User: The target is bacterial integration host factor: MALPELSAEQRRQALAKAGEARRTRAEIKELLRTGSLTLGEVLERADGDEIVAGTKVAALLQSLPGLGKVKAKRTMEELGIAENRTIRGLGSNQRAQLLERFT

The starting antibody Fv, numbered sequentially along its heavy (HC) and light (LC) chains, is: VH: QVQLVQSGAEVKKPGSSVKVSCKASGGSISSYYVHWVRQAPGQGLEYLGYIYPLFDYTNYNEKFKGRVTITADKSTSTAYMELSSLRSEDTAVYYCARTAKGAPSGNFEYWGQGTMVTVSS VL: DVVMTQSPLSLPVTLGQPASISCRSSQSLSYSYFSNLLYWFQQRPGQSPRRLIYKVSNRASGVPDRFSGSGSGTDFTLKISRVEAEDVGVYYCMQHKGYPLTFGQGTKLEIK

Modelled complex:
């Protein structure tokens, strides 16, 4: 039952990983907002990258130019995508519907 | 095949405004970035801003914020760029450009033919 | 703003010979996961610009394979393996790291 205690080095490594994830997700949001990346490119990259795959779908949609929280939530409800869904958790039909909607 | 057809050349006086149109024929603009770029005679390209018509979302180069307005009419597949308080240094060819389907906004697949705007007293 | 600097600004080339155009950015165009925010456009005399290379190295449809792009970070290159008469024009790089989008000054390619 005892959880392993983290060493000082393990704590530093965990903080570094969390920092990398924050930078990566901020990068995704910025590039979607500017249009430098498409939603499709992000979804494709997730297939080979766990940080990208763990990104919330709501955060991606909110980053699209002009979409915002309200429209992103409505879109997810219309497509049957749970509020906390990550890219990893998208079904193939949901992925296709997102790409069709935002073409 | 999509074509971007722009309105004709204009001669304007300082202090006035100009509104250039950009109509997409053979295609749509609704879910595409439409960018505006200008080129002064003998000079390079300078970015003005864009519109994403589906969400009526615009982004302007801060250099022109307050003087530039970009709009779109989705029903006619036409984007517009209006530049106010014209100066002689605004003399340029003004281009619209649309992105490729499903491509990043910087992927300017189609360009309009350009609209010469001359500002002189 | 990200400043894009091209060299050379004038490039006379003998037909059939290679040409190379450099583009440098004042900021890295690379991100940890999604680098490659550099585009090339060609403007033939009297014409609108046209898309040539997107995202550093991807040729647009209809662009001959004698055109290639490469680079990363702040240094990017457009190469033409064998220049043809139809390649005359001005070449622009453009960054899409952030707004405003910015272009290099242009490189005028001429046949000597």
């Amino acid at each position: 039952m005892a959880l392993p205690e983290l060493s000082a080095e393990q704590r530093r490594q965990a903080l570094a990983k969390a920092g990398e994830a924050r930078r990566t997700r901020a990068e995704i949001k910025e590039l979607l907002r500017t249009g430098s990346l498409t939603l499709g490119e992000v979804l494709e990259r997730a297939d080979g990258d766990e940080i990208v795959a763990g990104t919330k779908v709501a955060a991606l949609l909110q980053s699209l130019p002009g979409l915002g929280k309200v429209k992103a939530k409505r879109t997810m409800e219309e497509l049957g995508i749970a509020e906390n869904r990550t890219i990893r958790g998208l079904g193939s039909n949901q992925r296709a519907q997102l790409l069709e909607r935002f073409t | 095949q999509v074509q971007l057809v722009q309105s004709g050349a204009e001669v304007k006086k300082p202090g006035s405004s100009v509104k250039v149109s950009c109509k997409a024929s053979g295609g749509s603009i609704s879910s595409y970035y439409v960018h505006w770029v200008r080129q002064a005679p003998g000079q390079g390209l300078e970015y003005l801003g864009y519109i994403y018509p589906l969400f009526d979302y615009t982004n302007y180069n801060e250099k022109f914020k307050g003087r530039v307005t970009i709009t779109a009419d989705k029903s006619t597949s036409t984007a517009y760029m209006e530049l106010s308080s014209l100066r002689s240094e605004d003399t340029a060819v003004y281009y619209c450009a649309r992105t490729a389907k499903g491509a990043p906004s910087g992927n300017f697949e189609y360009w309009g033919q350009g609209t010469m705007v001359t500002v002189s007293s | 703003d990200v400043v894009m600097t091209q060299s050379p600004l004038s490039l006379p080339v003998t037909l059939g010979q290679p040409a190379s155009i450099s583009c440098r950015s004042s900021q890295s165009l690379s991100y940890s996961y999604f680098s490659n925010l550099l585009y090339w456009f060609q403007q033939r005399p009297g014409q609108s610009p046209r898309r040539l290379i997107y995202k550093v190295s991807n040729r647009a449809s209809g662009v001959p394979d004698r055109f290639s792009g490469s680079g990363s970070g702040t240094d990017f290159t457009l190469k033409i393996s064998r220049v043809e008469a139809e390649d005359v024009g001005v070449y622009y790089c453009m960054q899409h790291k952030g707004y405003p989008l910015t272009f290099g000054q242009g490189t005028k390619l001429e046949i000597k």

All structures and outcomes here are computed predictions, with no binding measured.

HC Tyr33 rests on target Pro65. LC Tyr31 touches target Glu27, Glu30 and Leu31, and LC Tyr33 touches target Glu20, Thr24, Glu27, Arg45 and Asp49. How does HC Tyr33→Arg/LC Tyr31→Trp/LC Tyr33→Lys alter the interaction?

Expert: The predicted interaction is greatly enhanced, and this mutant becomes the reference. LC Lys33 forms salt bridges with target Glu20 and Asp49, LC Trp31 covers target Glu27, Glu30 and Leu31, and HC Arg33 only grazes the surface. Lysine plausibly suits that acidic patch, but no substitution can be credited alone.

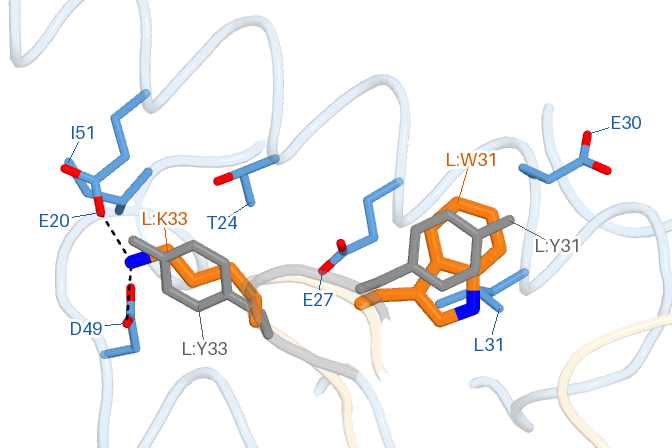
LC Tyr33→Lys/LC Tyr31→Trp, with old side chains gray, new ones orange, and target residues including Glu20, Glu27 and Asp49 blue. Each close-up shows one of several predicted models, with close polar atoms joined by dashes; the text goes by what most predictions agree on, which may be fewer bonds.

User: LC Ser32 hydrogen-bonds to target Glu27 through both backbone and side chain. Could LC Ser32→Lys boost binding?

Expert: No, it is predicted to reduce binding. Only the backbone bond survives, and nearby target Arg23 probably repels the lysine.

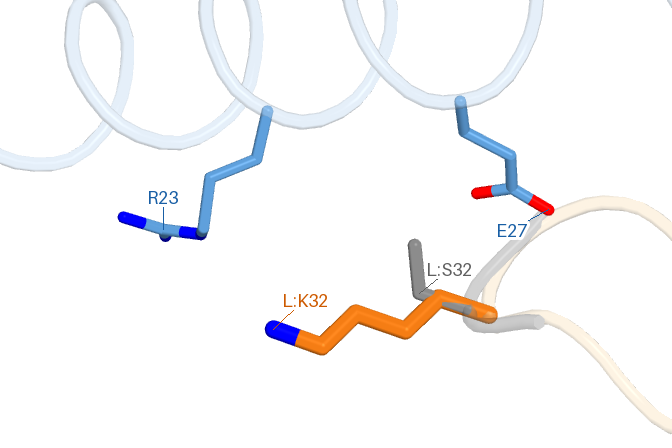
LC Ser32→Lys beside target Arg23 and Glu27.

User: LC Trp31 covers target Glu27, Glu30 and Leu31. Gain, loss or no change from LC Trp31→Tyr?

Expert: A predicted loss. The smaller ring misses target Glu30, and LC Phe34 stops packing against target Glu27, suggesting a looser fit in this reference.

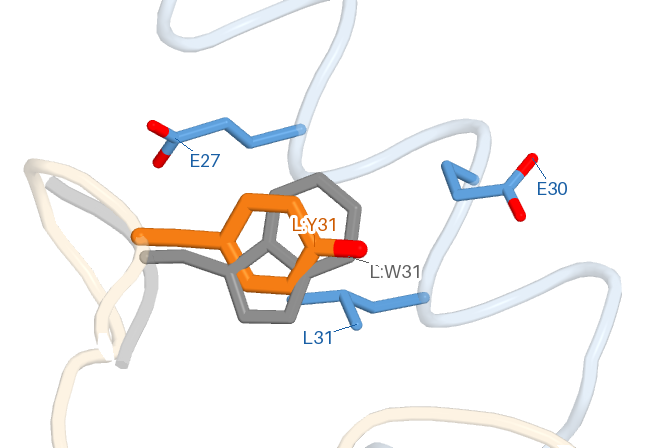
LC Trp31→Tyr beside target Glu27, Glu30 and Leu31.

User: HC Ser31 and HC Tyr32 graze target Thr103, and LC Gly98 grazes target Ser36. How does HC Ser31→Gly/HC Tyr32→Phe/LC Gly98→Asn alter the interaction?

Expert: The modelled interaction is diminished. Both new HC residues engage target Thr103, but LC Asn98 finds no stable partner. Hydrogen bonds lost elsewhere, to the backbone of target Thr34 and Ser36, may outweigh the additions.

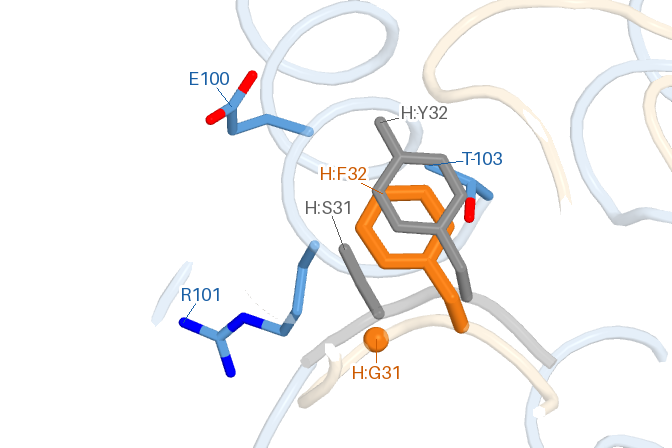
HC Ser31→Gly/HC Tyr32→Phe with target Glu100, Arg101 and Thr103.

User: HC Arg33 brushes target Leu32, Gly35, Pro65 and Thr103, while HC Tyr57 rests on that proline. Could HC Arg33→Thr/HC Tyr57→Phe boost binding?

Expert: No, predicted binding falls sharply. HC Phe57 lies against target Pro65 and Gly66, but HC Thr33 makes no lasting contact, and HC Tyr50 loses its bond to target Thr34. Arginine's reach may matter, although this pair cannot establish that.

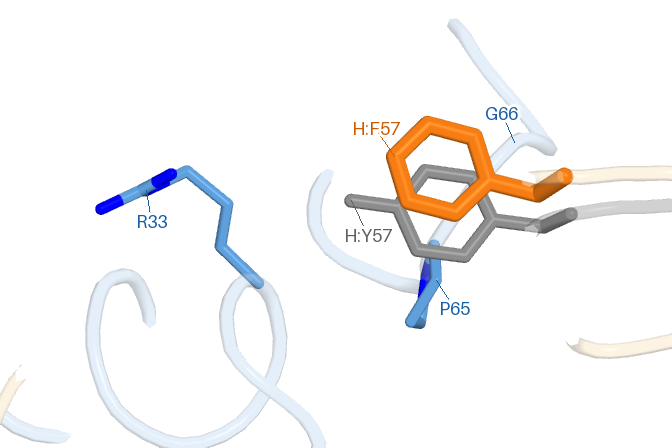
HC Tyr57→Phe with target Arg33, Pro65 and Gly66.

User: Back to LC Ser32 and its two bonds to target Glu27: gain, loss or no change from LC Ser32→Asp?

Expert: A computed loss. Aspartate forms a salt bridge with target Arg23 but sits near the negative Glu27. With both charges close by, either sign seems to meet repulsion, which neutral serine avoids.

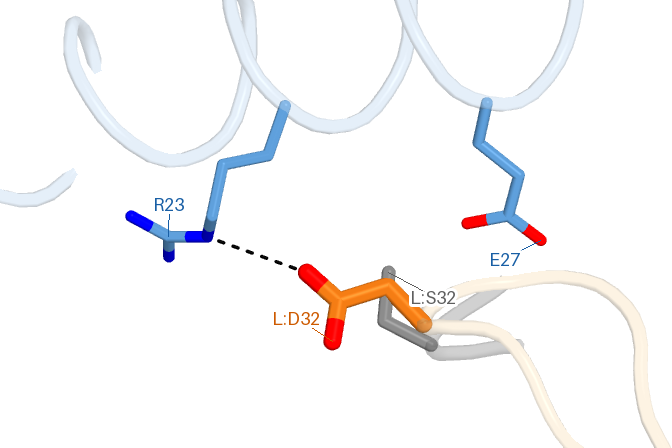
LC Ser32→Asp beside target Arg23 and Glu27.

User: HC Tyr57 touches target Pro65, and LC Ser32 holds target Glu27. How does HC Tyr57→Met/LC Ser32→Tyr alter the interaction?

Expert: Its predicted strength is essentially unaltered, so the reference stays. HC Met57 keeps the proline contact, and the pose shifts, with LC Tyr32 against target Glu20, Thr24, Asp49, Ile51 and Val52. Lost HC packing on target Leu67 and Phe102 may offset this.

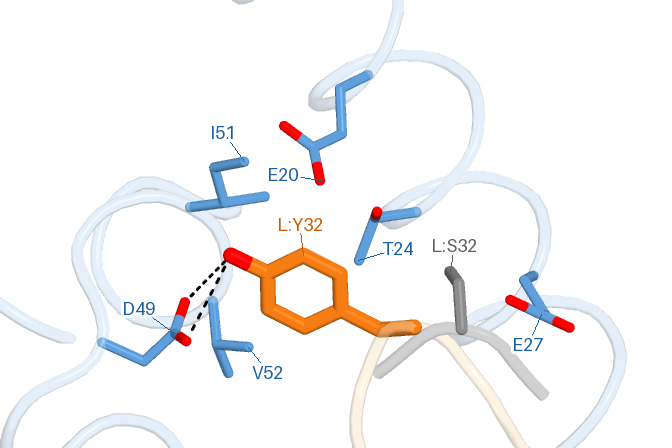
LC Ser32→Tyr with target residues including Glu20, Glu27 and Asp49.

User: LC Trp31 spans target Glu27, Glu30 and Leu31, and LC His96 sits against target Ser36. Gain, loss or no change from LC Trp31→Tyr/LC His96→Asn?

Expert: A predicted loss. LC Asn96 adds a hydrogen bond to target Ser36, but two other bonds to that serine disappear, and tyrosine again misses target Glu30. Tyrosine alone is already unfavorable here, so asparagine's effect is unclear.

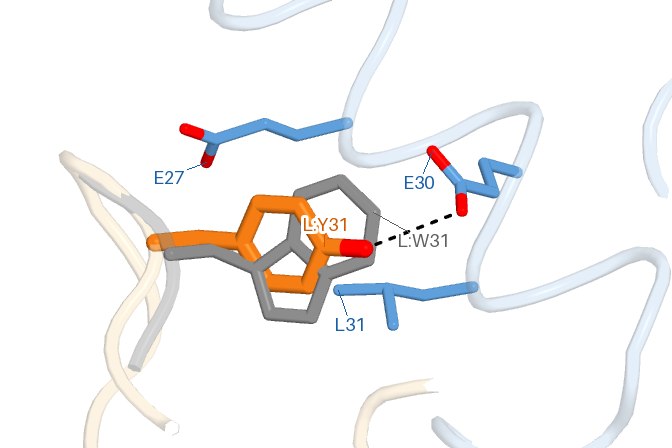
LC Trp31→Tyr with target Glu27, Glu30 and Leu31.

User: HC Lys101 pairs with target Glu100, HC Ser105 touches target Ser36, Leu37 and Glu41, and LC Trp31 sits as before. Could HC Lys101→Pro/HC Ser105→Arg/LC Trp31→Tyr boost binding?

Expert: No, modelled binding drops. Neither new HC residue holds a contact, so the missing salt bridge and hydrogen bonds may add to the smaller ring's cost.

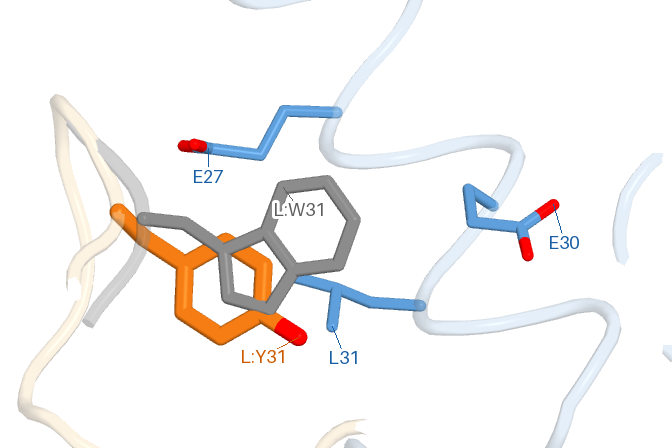
LC Trp31→Tyr near target Glu27, Glu30 and Leu31.

User: The LC Lys97 backbone bonds to target Ser36, and LC Tyr99 lies on target Thr34 and Gly35. How does LC Lys97→Asn/LC Tyr99→Asp alter the interaction?

Expert: The predicted interaction is enhanced, making this the new reference. LC Asp99 keeps the Thr34 contact and forms a salt bridge with target Arg33, while LC Asn97 merely brushes target Leu31. HC Arg33, HC Tyr50 and HC Tyr52 make new bonds to the target backbone. The charge pair is a plausible cause, though it is not isolated.

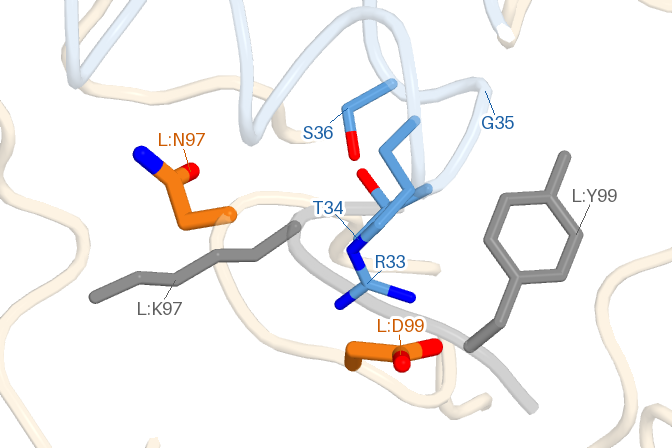
LC Tyr99→Asp/LC Lys97→Asn with target Arg33, Thr34, Gly35 and Ser36.

User: LC Lys33 bridges target Glu20 and Asp49, LC His96 bonds to target Thr34 and Ser36, and LC Asn97 brushes target Leu31. Could LC Lys33→Gly/LC His96→Asn/LC Asn97→Lys boost binding?

Expert: No, binding is predicted to be much weaker. LC Gly33 makes no stable contact, and LC Asn96 retains only target Ser36. LC Lys97 pairs with target Glu27, but this apparently cannot replace the two salt bridges and the packing lost.

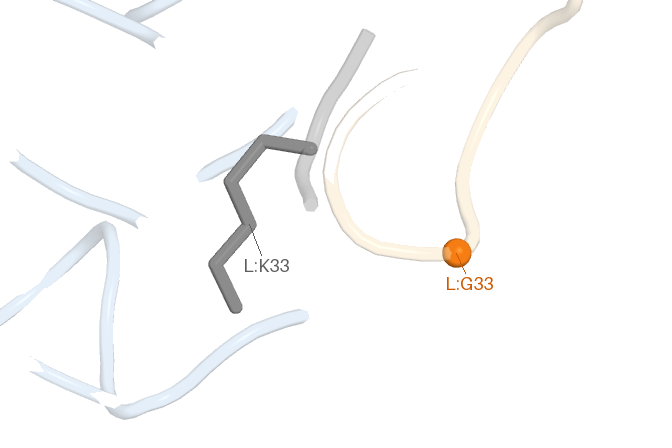
LC Lys33→Gly, with the old binder overlaid on the new pose and no target residue near enough to draw.

User: HC Tyr57 now rests on target Pro65 and Gly66. Gain, loss or no change from HC Tyr57→Phe alone?

Expert: A predicted gain, and this mutant becomes the reference. The ring packs against target Arg33 and Pro65, perhaps settling better without its hydroxyl. This points to HC Arg33→Thr as the problem in the earlier pair, although the reference has since changed.

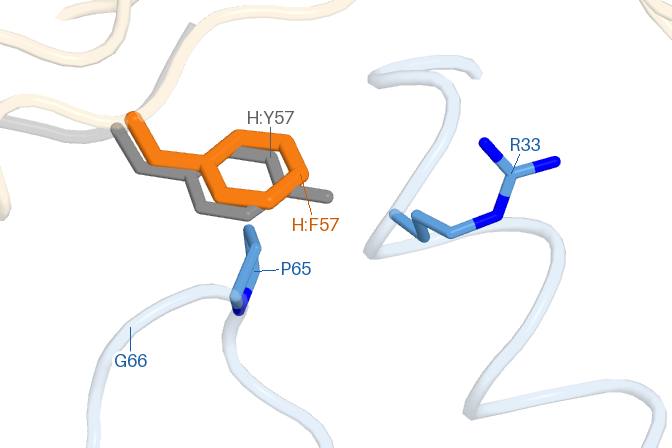
HC Tyr57→Phe beside target Arg33, Pro65 and Gly66.

User: HC Asn107 hydrogen-bonds to the backbone of target Gly35. How does HC Asn107→Ile alter the interaction?

Expert: It leaves the modelled interaction about the same and is not kept. Isoleucine only skims that glycine, suggesting the bond is dispensable.

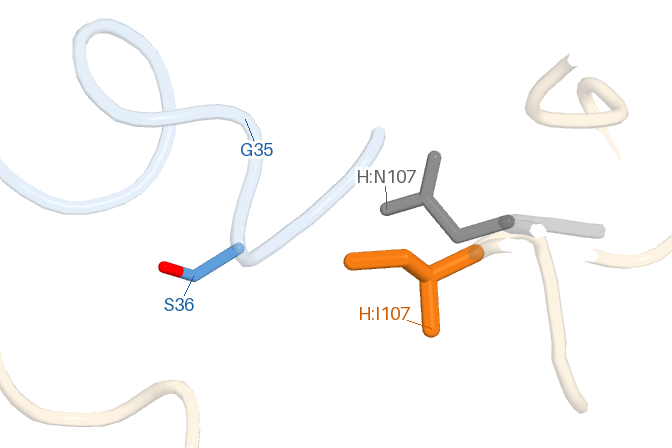
HC Asn107→Ile with target Gly35 and Ser36.

User: LC His96 bonds to target Thr34 and Ser36 and packs against the latter. Could LC His96→Thr boost binding?

Expert: No, expected binding is reduced. Only the backbone bond to target Ser36 remains, probably because threonine is too short to make histidine's other contacts.

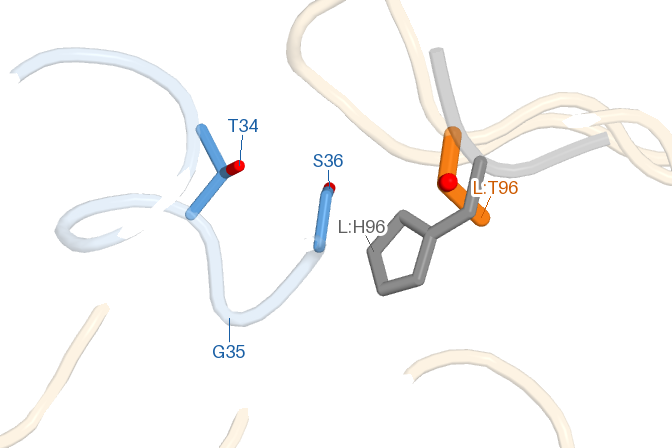
LC His96→Thr with target Thr34, Gly35 and Ser36.

User: LC Trp31 still covers target Glu27, Glu30 and Leu31. Gain, loss or no change from LC Trp31→Tyr in the current reference?

Expert: No clear change is predicted, so tryptophan stays. Tyrosine still misses target Glu30, but this time LC Phe34 keeps its packing. Tryptophan's advantage seems to depend on the surrounding interface.

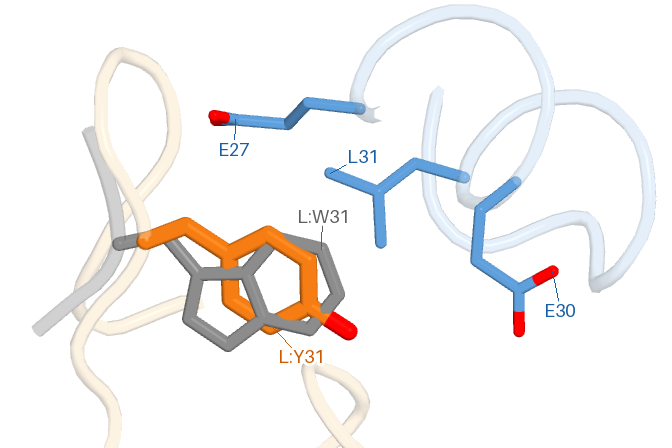
LC Trp31→Tyr alongside target Glu27, Glu30 and Leu31.

User: LC Asp99 pairs with target Arg33, touches target Thr34 and lies near target Glu30. How does LC Asp99→Arg alter the interaction?

Expert: The predicted interaction is greatly diminished. Arginine keeps the threonine contact, but target Arg33 loses both the salt bridge and its bond from HC Asn59. Engaging that residue appears to matter more than relieving repulsion from target Glu30.

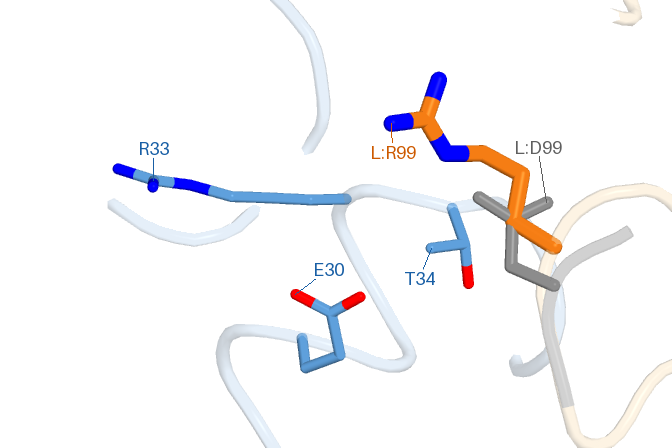
LC Asp99→Arg with target Glu30, Arg33 and Thr34.

User: HC Lys101 now only grazes target Glu100, as LC Tyr39 does target Ser36. Could HC Lys101→Ile/LC Tyr39→Phe boost binding?

Expert: No, computed binding drops steeply. Neither replacement holds a contact, and LC Leu37 leaves target Leu31. These small changes do not explain so large a loss.

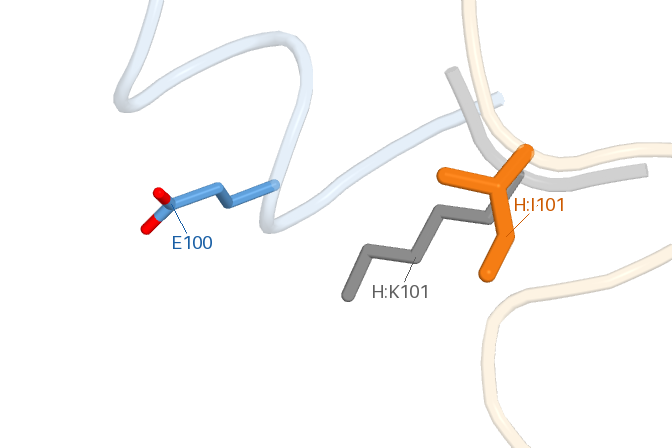
HC Lys101→Ile with target Glu100.

User: Which design is best overall?

Expert: The last reference, with a confidently modelled interface and far better predicted binding than the start. It carries HC Tyr33→Arg/Tyr57→Phe and LC Tyr31→Trp/Tyr33→Lys/Lys97→Asn/Tyr99→Asp: VH: QVQLVQSGAEVKKPGSSVKVSCKASGGSISSYRVHWVRQAPGQGLEYLGYIYPLFDFTNYNEKFKGRVTITADKSTSTAYMELSSLRSEDTAVYYCARTAKGAPSGNFEYWGQGTMVTVSS VL: DVVMTQSPLSLPVTLGQPASISCRSSQSLSWSKFSNLLYWFQQRPGQSPRRLIYKVSNRASGVPDRFSGSGSGTDFTLKISRVEAEDVGVYYCMQHNGDPLTFGQGTKLEIK

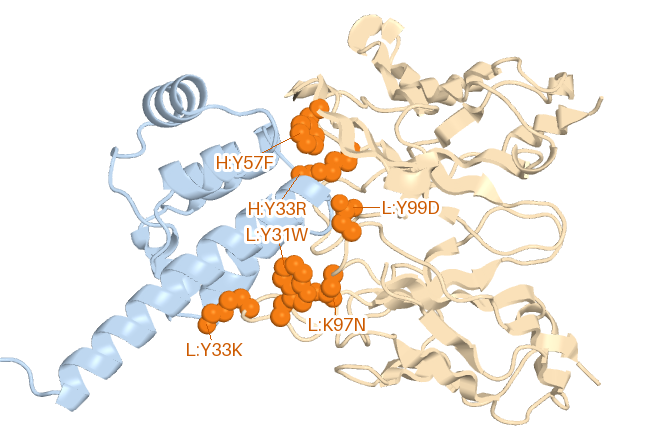
The final complex, with the target pale blue, the binder pale orange and changed side chains as orange spheres.

User: What does this target want from a binder?

Expert: The predictions favor locally matched charges: LC Lys33 between target Glu20 and Asp49, and LC Asp99 against target Arg33. They also favor aromatic packing, with LC Trp31 and LC Phe34 over target Glu27 and Leu31, and HC Phe55 and HC Phe57 around target Pro65. Tyrosine can serve at LC 31 in the final design. Polar side chains with enough reach, LC His96 and HC Arg33, bond to the target stretch from Leu32 to Ser36.

The predictions disfavor either charge at LC 32, arginine at LC 99 and threonine at LC 96. Combined mutants also caution against shortening residue 33 on either chain, or making HC Lys101 and LC Tyr39 nonpolar together.